# A nanobody at a tryptophan-bearing site

A tryptophan, set in a loop near valine, alanine and leucine side chains, is the landmark of this site. It belongs to a bacterial protein containing a pyridoxamine 5'-phosphate oxidase N-terminal domain, and the binder is a nanobody. All structures and effects on binding described here come from a prediction model, not from laboratory tests.

Target sequence: MTDSDAAAAPGPPGPPGPMTTEEMEIFLAGGEVCRVSCLDDDGWPYAAPVWHEYSDGGFYLVGREESQWAIYMSRNPSTFICIDTVAVPQKVLVKGAAEVIERPNVGGKWVEIARRMSVRYLGEDGPKYLEPSLSDPRWLIFIRPKTIKTWRGNFSRLQ

Starting nanobody: QVQLVESGGGLVQAGDSLRLSCAASGRSVSTYSMGWFRQALGKEREFVAVIMPKTGNTYYTDSVKGRFTISRDNAKNTVYLQMNSLKPEDTAVYYCARREYEDDDGDDFGGRYDYWGQGTQVTVSS

Modelled complex:
């Protein structure tokens, strides 16, 4: 057993500050779930933890037909994404607008995105986990960023 | 505790129609995603149609769109599959299945159909 086998790998250490574009892209390509928020029909915030794919300058999300967050986004595109880690305090905060790429369907464009997500979040066995649920109709939603704020920190000051 | 019993299969000719029924015991079919699947000899079970609990929206695999219609009768606790313009490639055992309603608003792709009927054979000749 090596030391690398014994511990979870935290995010990159370094001085506190905004991420470079490369650092952000590496962070967003990891396995952190996003907390997406939207406005319900009464104008109150609603949030859910969802898988994401960052590409094409924004965030793809795949939701079940009945997902409340997707339904709300189809009615009001104002949205916000928070992605963070605790062990190494990193965060990406996105003010954005939701675009419905596909309304719920079976077998549409969302399938290949979900397959890539499943590998990223679950590893090479991800597609096997996904396969039984491909018959569930899904939204494909793209969040177009208006602003992105990032931060990379560390807890060294608590020592 | 939940039983799903399919009926209405049989031997028919290409171009014919059949209606399959799935009688459910227990909780109302309107509270669950209810689906039809089929398995041809030597092939994997495949999705055919689903009816969603709250919206009542229906979805179909591409090969049956425009020919098959899924519906439900809540008073009889029964789900139907109306199959029109049947083709030999529709020959399969047809299964009714129930998926647990998911109340968790999250990104869970591992949903499963938790109850299955015994199946009913549909054979389309010529």
């Amino acid at each position: 057993m090596t030391d690398s086998d014994a511990a979870a790998a935290p995010g990159p250490p370094g001085p506190p500050g905004p991420m470079t574009t490369e650092e952000m892209e590496i962070f967003l390509a990891g396995g952190e779930v996003c907390r997406v928020s939207c406005l319900d029909d009464d104008g109150w915030p609603y949030a859910a933890p969802v898988w994401h794919e960052y590409s094409d300058g924004g965030f793809y999300l795949v939701g079940r037909e009945e997902s409340q967050w997707a339904i709300y986004m189809s009615r009001n595109p104002s949205t916000f994404i928070c992605i963070d880690t605790v062990a190494v305090p990193q965060k990406v905060l996105v003010k954005g607008a939701a675009e419905v790429i596909e309304r719920p369907n079976v077998g549409g464009k969302w399938v290949e995105i979900a397959r890539r997500m499943s590998v990223r979040y679950l590893g090479e066995d991800g597609p096997k986990y996904l396969e039984p649920s491909l018959s569930d109709p899904r939204w494909l939603i793209f969040i177009r960023p208006k602003t992105i704020k990032t931060w990379r920190g560390n807890f060294s000051r608590l020592q | 505790q939940v039983q799903l019993v399919e009926s209405g299969g049989g031997l028919v000719q290409a171009g014919d129609s059949l209606r399959l029924s799935c009688a459910a015991s227990g909780r109302s079919v309107s509270t669950y995603s209810m689906g039809w699947f089929r398995q041809a000899l030597g092939k994997e079970r495949e999705f055919v149609a689903v009816i969603m609990p709250k919206t009542g929206n229906t979805y179909y695999t591409d090969s049956v769109k425009g020919r098959f219609t899924i519906s439900r009768d809540n008073a009889k606790n029964t789900v139907y599959l109306q199959m029109n313009s049947l083709k030999p490639e529709d020959t399969a055992v047809y299964y009714c299945a129930r998926r647990e309603y998911e109340d968790d608003d999250g990104d869970d792709f591992g949903g499963r159909y938790d109850y299955w009927g015994q199946g009913t054979q549909v054979t389309v000749s010529s």

The tryptophan is the target's W51, and the site's charged residues include R64, E65 and D136. Numbering runs sequentially along each chain, without an antibody scheme. Each round mutates the reference, the best nanobody so far, and is compared with it.

## Round 1: Y59->V + R99->L

The binder's Y59, in CDR2, lies against the target's E65, P104, N105, V106 and P137. R99, in CDR3, forms a salt bridge with target D136, though it sits near the like charge of target R64.

The pair comes out far behind in the prediction and is dropped. The model finds no reliable placement for the nanobody. Losing a broad aromatic surface or a charge pair could each be responsible.

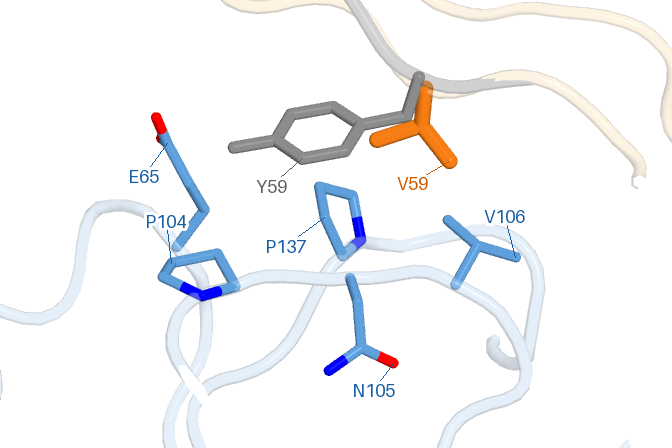
Y59->V, with the variant laid onto the earlier pose near target E65, P104, N105, V106 and P137, shows the old side chain in gray, the new in orange and the target in blue. Here and below, any dashes link polar atoms that lie close in one sampled model; the description keeps to bonds found in a majority of the models.

## Round 2: N57->I

N57, in the binder's CDR2, makes a hydrogen bond to the target's E65.

Predicted binding is greatly reduced, and the starting design remains the reference. The binding arrangement becomes uncertain. An isoleucine side chain cannot donate a hydrogen bond, so the likely cost is a hydrocarbon placed beside a carboxylate that needs polar partners.

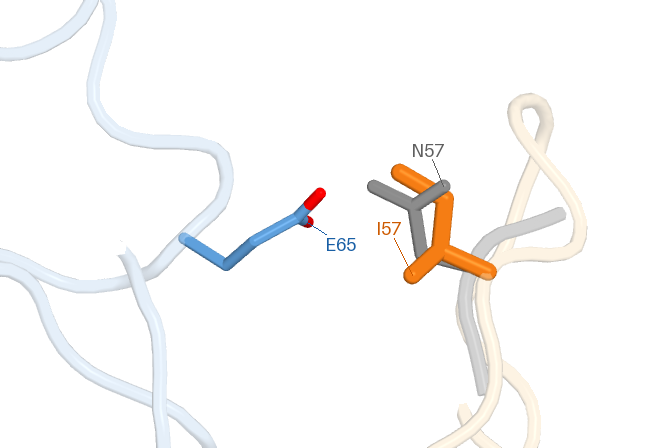
N57->I is shown beside target E65.

## Round 3: Y59->L + D107->Y

Binder Y59 covers the target patch around E65 and P137. D107, in CDR3, touches target V50 and W51 and hydrogen-bonds to the W51 backbone.

The predicted effect is strongly negative, so neither mutation is kept. Again no dependable complex emerges. Leucine lacks tyrosine's flat ring, and tyrosine may be too bulky to replace aspartate, but the two effects cannot be separated.

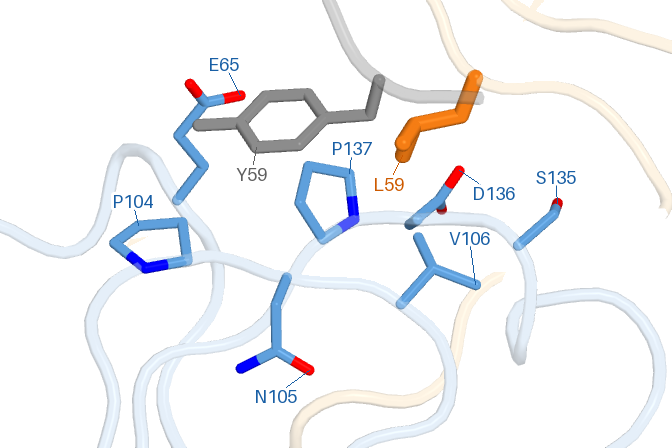
Y59->L is shown with target E65, P104, N105, V106 and P137.

## Round 4: S28->P + Y113->F

The binder's S28, in CDR1, has no lasting contact with the target. Y113, in CDR3, only grazes target S135 and D136.

Predicted binding is essentially unchanged, and the reference stands. P28 stays clear, F113 brushes S135, and the backbone of binder D104 gains a hydrogen bond to target R64. The hydroxyl of Y113 appears to contribute little.

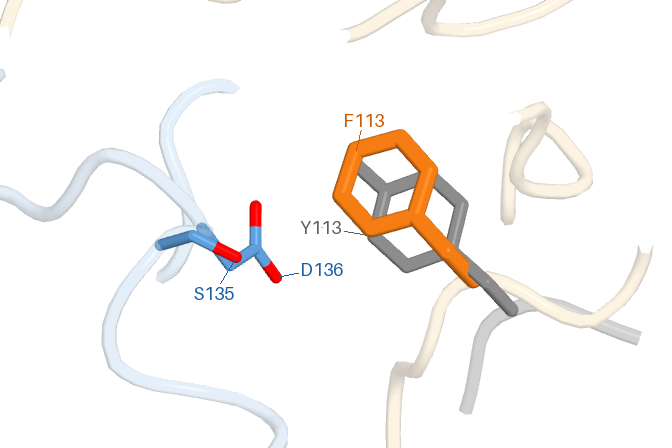
Y113->F is shown near target S135 and D136.

## Round 5: R99->K + E102->S

Binder R99 pairs with the target's D136, while E102, also in CDR3, rests against the target's R64.

This variant comes out ahead in the prediction and becomes the reference. K99 keeps the salt bridge, still close to R64, and S102 hydrogen-bonds to R64. The D104 backbone bond seen in round 4 reappears, while binder D107 stops leaning on target V50 and W51. More compact side chains may fit better around R64, although neither mutation can be credited alone.

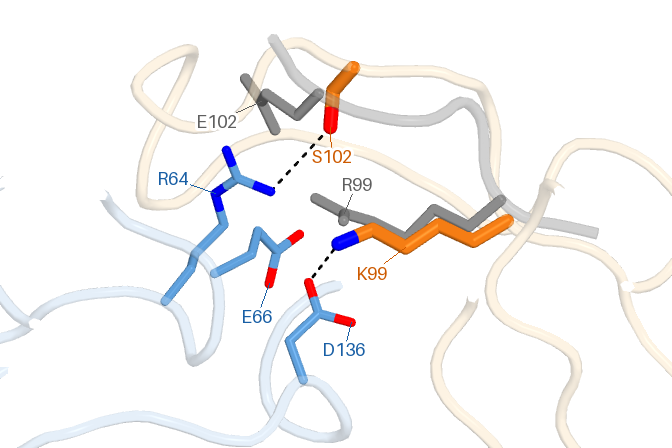
R99->K + E102->S is shown with target R64, E66 and D136.

## Round 6: Y32->F

Y32, in the binder's CDR1, makes no persistent target contact.

Removing its hydroxyl is expected to help, and F32 is carried forward. It does not reach the target either, but binder Y101 now meets target E66, and K99 lies less closely against target D136. An indirect adjustment of CDR3 is possible, though the contacts do not explain the gain.

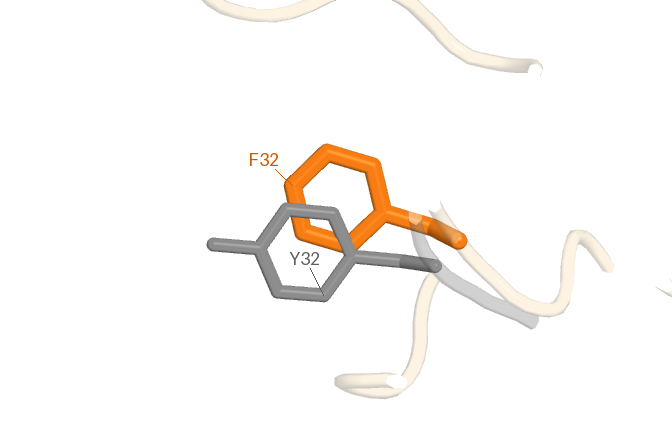
Y32->F is shown with no target residue close enough to draw.

## Round 7: D108->Y + F109->N

In the current reference, binder D108 forms a salt bridge with target R64 and a backbone hydrogen bond to R138. Its CDR3 neighbor F109 nestles among target W51, V62, A114, L130 and R138, with its backbone bonded to S133.

Predicted binding is reduced, and the pair is discarded. Y108 finds target P49 and W51, but N109 holds no stable contact, and binder D107 and R112 lose their hydrogen bonds to target Y129. The new ring apparently cannot compensate for a lost charge pair and a vacated hydrophobic pocket.

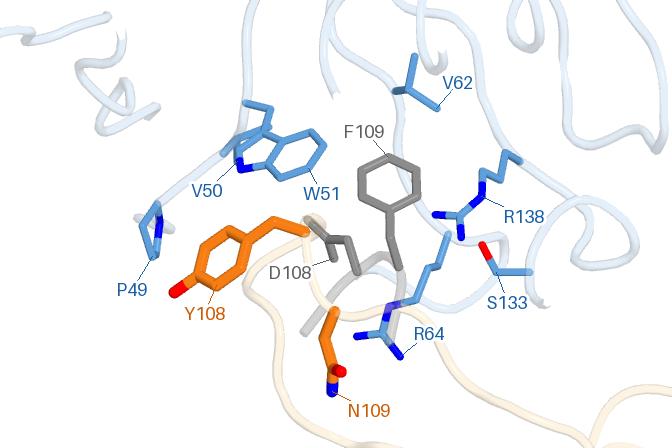
D108->Y + F109->N is shown with target P49, W51, V62, R64 and R138.

## Round 8: S28->P

Binder S28, still out of contact with the target, is now mutated alone.

The predicted effect is neutral, so serine stays. Proline makes no steady contact either, and this part of CDR1 seems to tolerate its rigid backbone without benefiting.

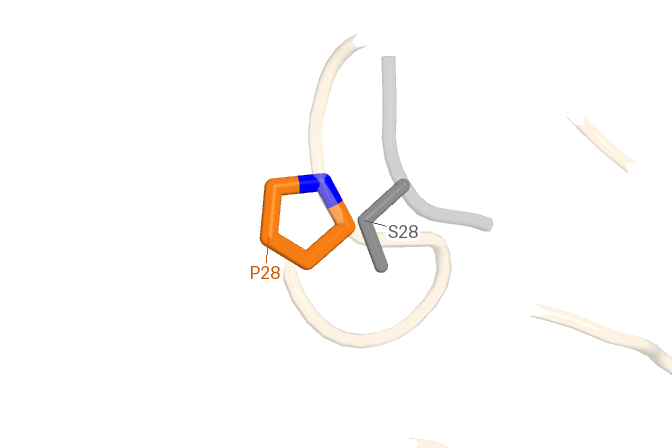
S28->P is shown with no target residue within drawing range.

## Round 9: S102->N + Y113->A

The binder's S102 now bonds to target R64 through its backbone, and Y113 skims target S135 and D136.

Together the mutations are expected to hurt badly, and both are rejected. Neither new residue keeps hold of the target. Binder K99 gains hydrogen bonds to target S135 and the P132 backbone, but the D108 salt bridge disappears, along with the binder's contacts from Y101 to E66 and from D107 to Y129. CDR3 seems to rearrange, perhaps because it needs a ring at 113 or a small residue at 102.

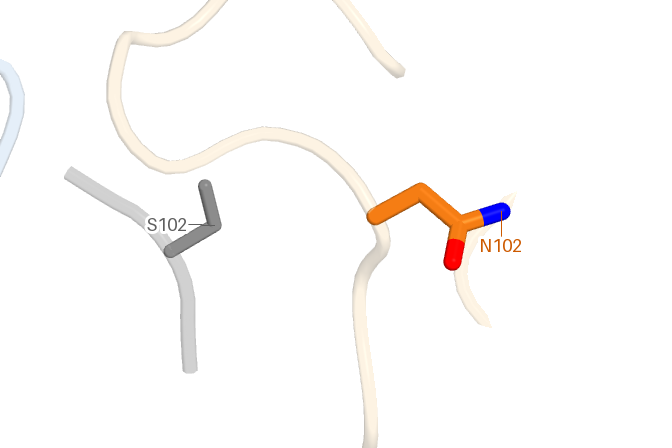
S102->N is shown with the old binder laid onto the new pose and no target residue near enough to draw.

## Round 10: Y59->I + R112->L

Binder Y59 now hydrogen-bonds to target E65 while covering P104, N105 and P137. R112, in CDR3, touches target P132 and bonds to the Y129 backbone.

The variant falls far behind in the prediction and is set aside. I59 still reaches E65, P104 and P137, and L112 touches P132 and S133, but both hydrogen bonds vanish, as does the one from binder N57 to E65. New salt bridges from binder K99 to target E65 and E66 do not rescue it. Every aliphatic replacement of Y59 so far has fared poorly, suggesting that tyrosine matters, though each came with a second mutation.

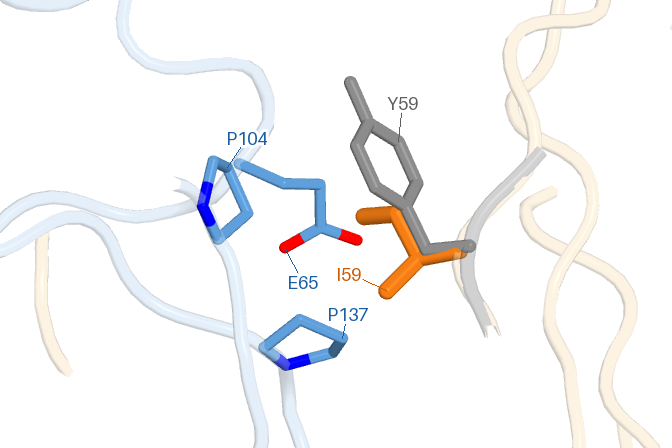
Y59->I is shown with the old binder laid onto the new pose, beside target E65, P104 and P137.

## Round 11: V50->I + F109->D

The binder's V50, in CDR2, lightly contacts target S135 and P137, while F109 fills the pocket beside target W51.

Predicted binding is sharply reduced, leaving the reference in place. I50 settles against P137, but D109 trades the pocket for a contact with target Y129, and binder D108 loses its links to R64 and R138. Burying a carboxylate among hydrophobic groups is costly, which makes D109 the likelier cause, although I50 may contribute.

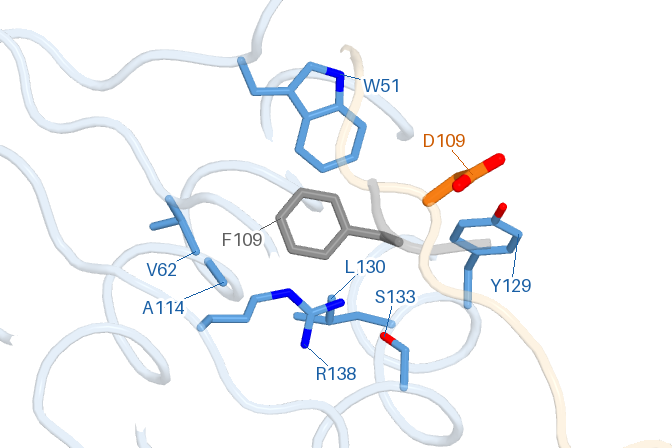
F109->D is shown with target W51, V62, A114, Y129, L130 and R138.

## Round 12: V50->P

Binder V50, at the fringe of target S135 and P137, is mutated alone.

The predicted effect is large and negative, so valine is retained. P50 only brushes S135. Some contacts form elsewhere, but binder F37 leaves target S135, M52 leaves E65, and S102 loses its bond to R64. Proline lacks a backbone NH and may distort the strand supporting CDR2.

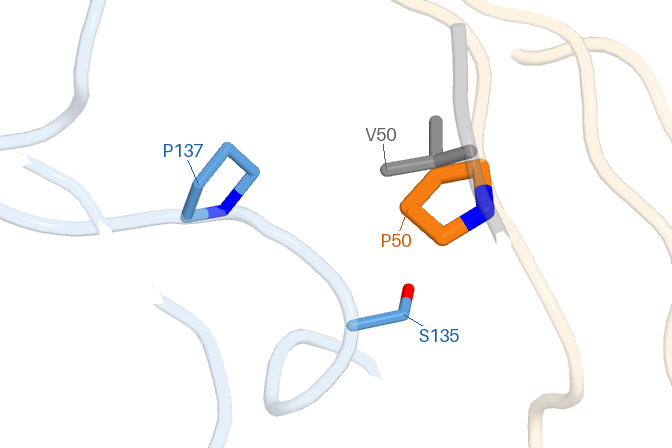
V50->P is shown near target S135 and P137.

## Round 13: D103->G + G111->Y

Both binder residues are peripheral parts of CDR3: D103 grazes target E66 and Q68, and G111 grazes S133 and D136.

The pair comes out behind in the prediction and is not adopted. G103 and Y111 remain marginal, and the hydrogen bonds from binder S102 to R64 and from D107 to Y129 are lost. Adding one glycine and removing another may change the loop's preferred shape.

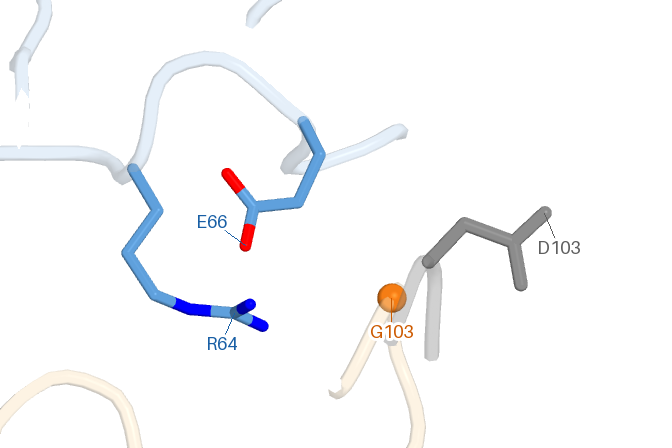
D103->G is shown near target R64 and E66.

## Round 14: D103->Y

Binder D103, only just in reach of target E66 and Q68, is replaced alone.

This mutation is expected to hurt, and aspartate stays. Y103 lies against E66 and S67, and the backbone of binder G110 bonds to target R64. However, binder M52 leaves E65, and the same S102 and D107 bonds disappear. Since both glycine and tyrosine accompany a decline, aspartate may help organize the loop.

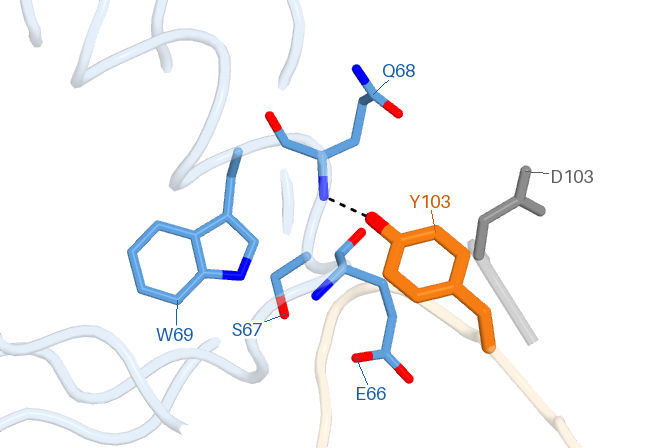
D103->Y is shown with target E66, S67, Q68 and W69.

## Round 15: Y101->P + D105->I

In the binder's CDR3, Y101 rests on target E66. D105 lies against target Y46, Q68 and W69, hydrogen-bonding to Y46 and to the backbone of the other two.

Predicted binding is improved, and this variant becomes the reference. Neither P101 nor I105 maintains a target contact. Instead, binder D104 takes over the bonds to Y46 and the W69 backbone, so the loop apparently shifts to present another aspartate. Proline may stabilize that shape, but its share is unknown. The S102 bond to R64 and the D107 bond to Y129 are lost here too, so their loss alone is unlikely to explain earlier declines.

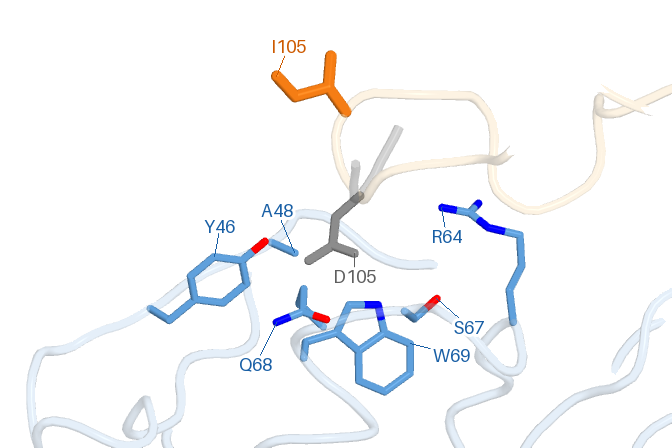
D105->I is shown with target Y46, R64, S67, Q68 and W69.

## What the predictions favor

The best design is that of round 15, carrying Y32->F + R99->K + Y101->P + E102->S + D105->I. It comes out far ahead of the start in the prediction, with a confidently modelled interface.

Final nanobody: QVQLVESGGGLVQAGDSLRLSCAASGRSVSTFSMGWFRQALGKEREFVAVIMPKTGNTYYTDSVKGRFTISRDNAKNTVYLQMNSLKPEDTAVYYCARKEPSDDIGDDFGGRYDYWGQGTQVTVSS

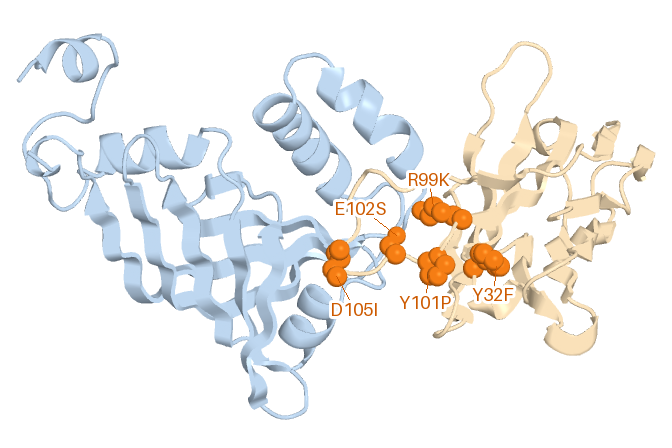
The whole final complex shows the target in pale blue, the binder in pale orange and the side chains that differ from the start as orange spheres.

The predictions favor a large hydrophobic side chain at binder position 109, where phenylalanine sits among target W51, V62, A114, M117, Y129 and L130. Target E65 is best served by hydrogen-bond donors, here binder T55, N57 and Y59, with the tyrosine ring also covering target P104, N105 and P137.

Around these anchors, the favored designs match charges: binder K99 with target D136, and binder D108 with target R64, which also bonds to the CDR3 backbone. Serine works at binder position 102. Target Y46 and the backbone of Q68 and W69 take an aspartate, supplied from binder position 104 or 105.

The clearest things to avoid in the binder, each tested alone, are isoleucine at 57, proline at 50 and tyrosine at 103. Paired mutations also argue against aliphatic residues at 59 and small polar or charged ones at 109. Positions with no steady target contact still deserve attention, since the hydroxyl removed at binder position 32 is enough to improve predicted binding.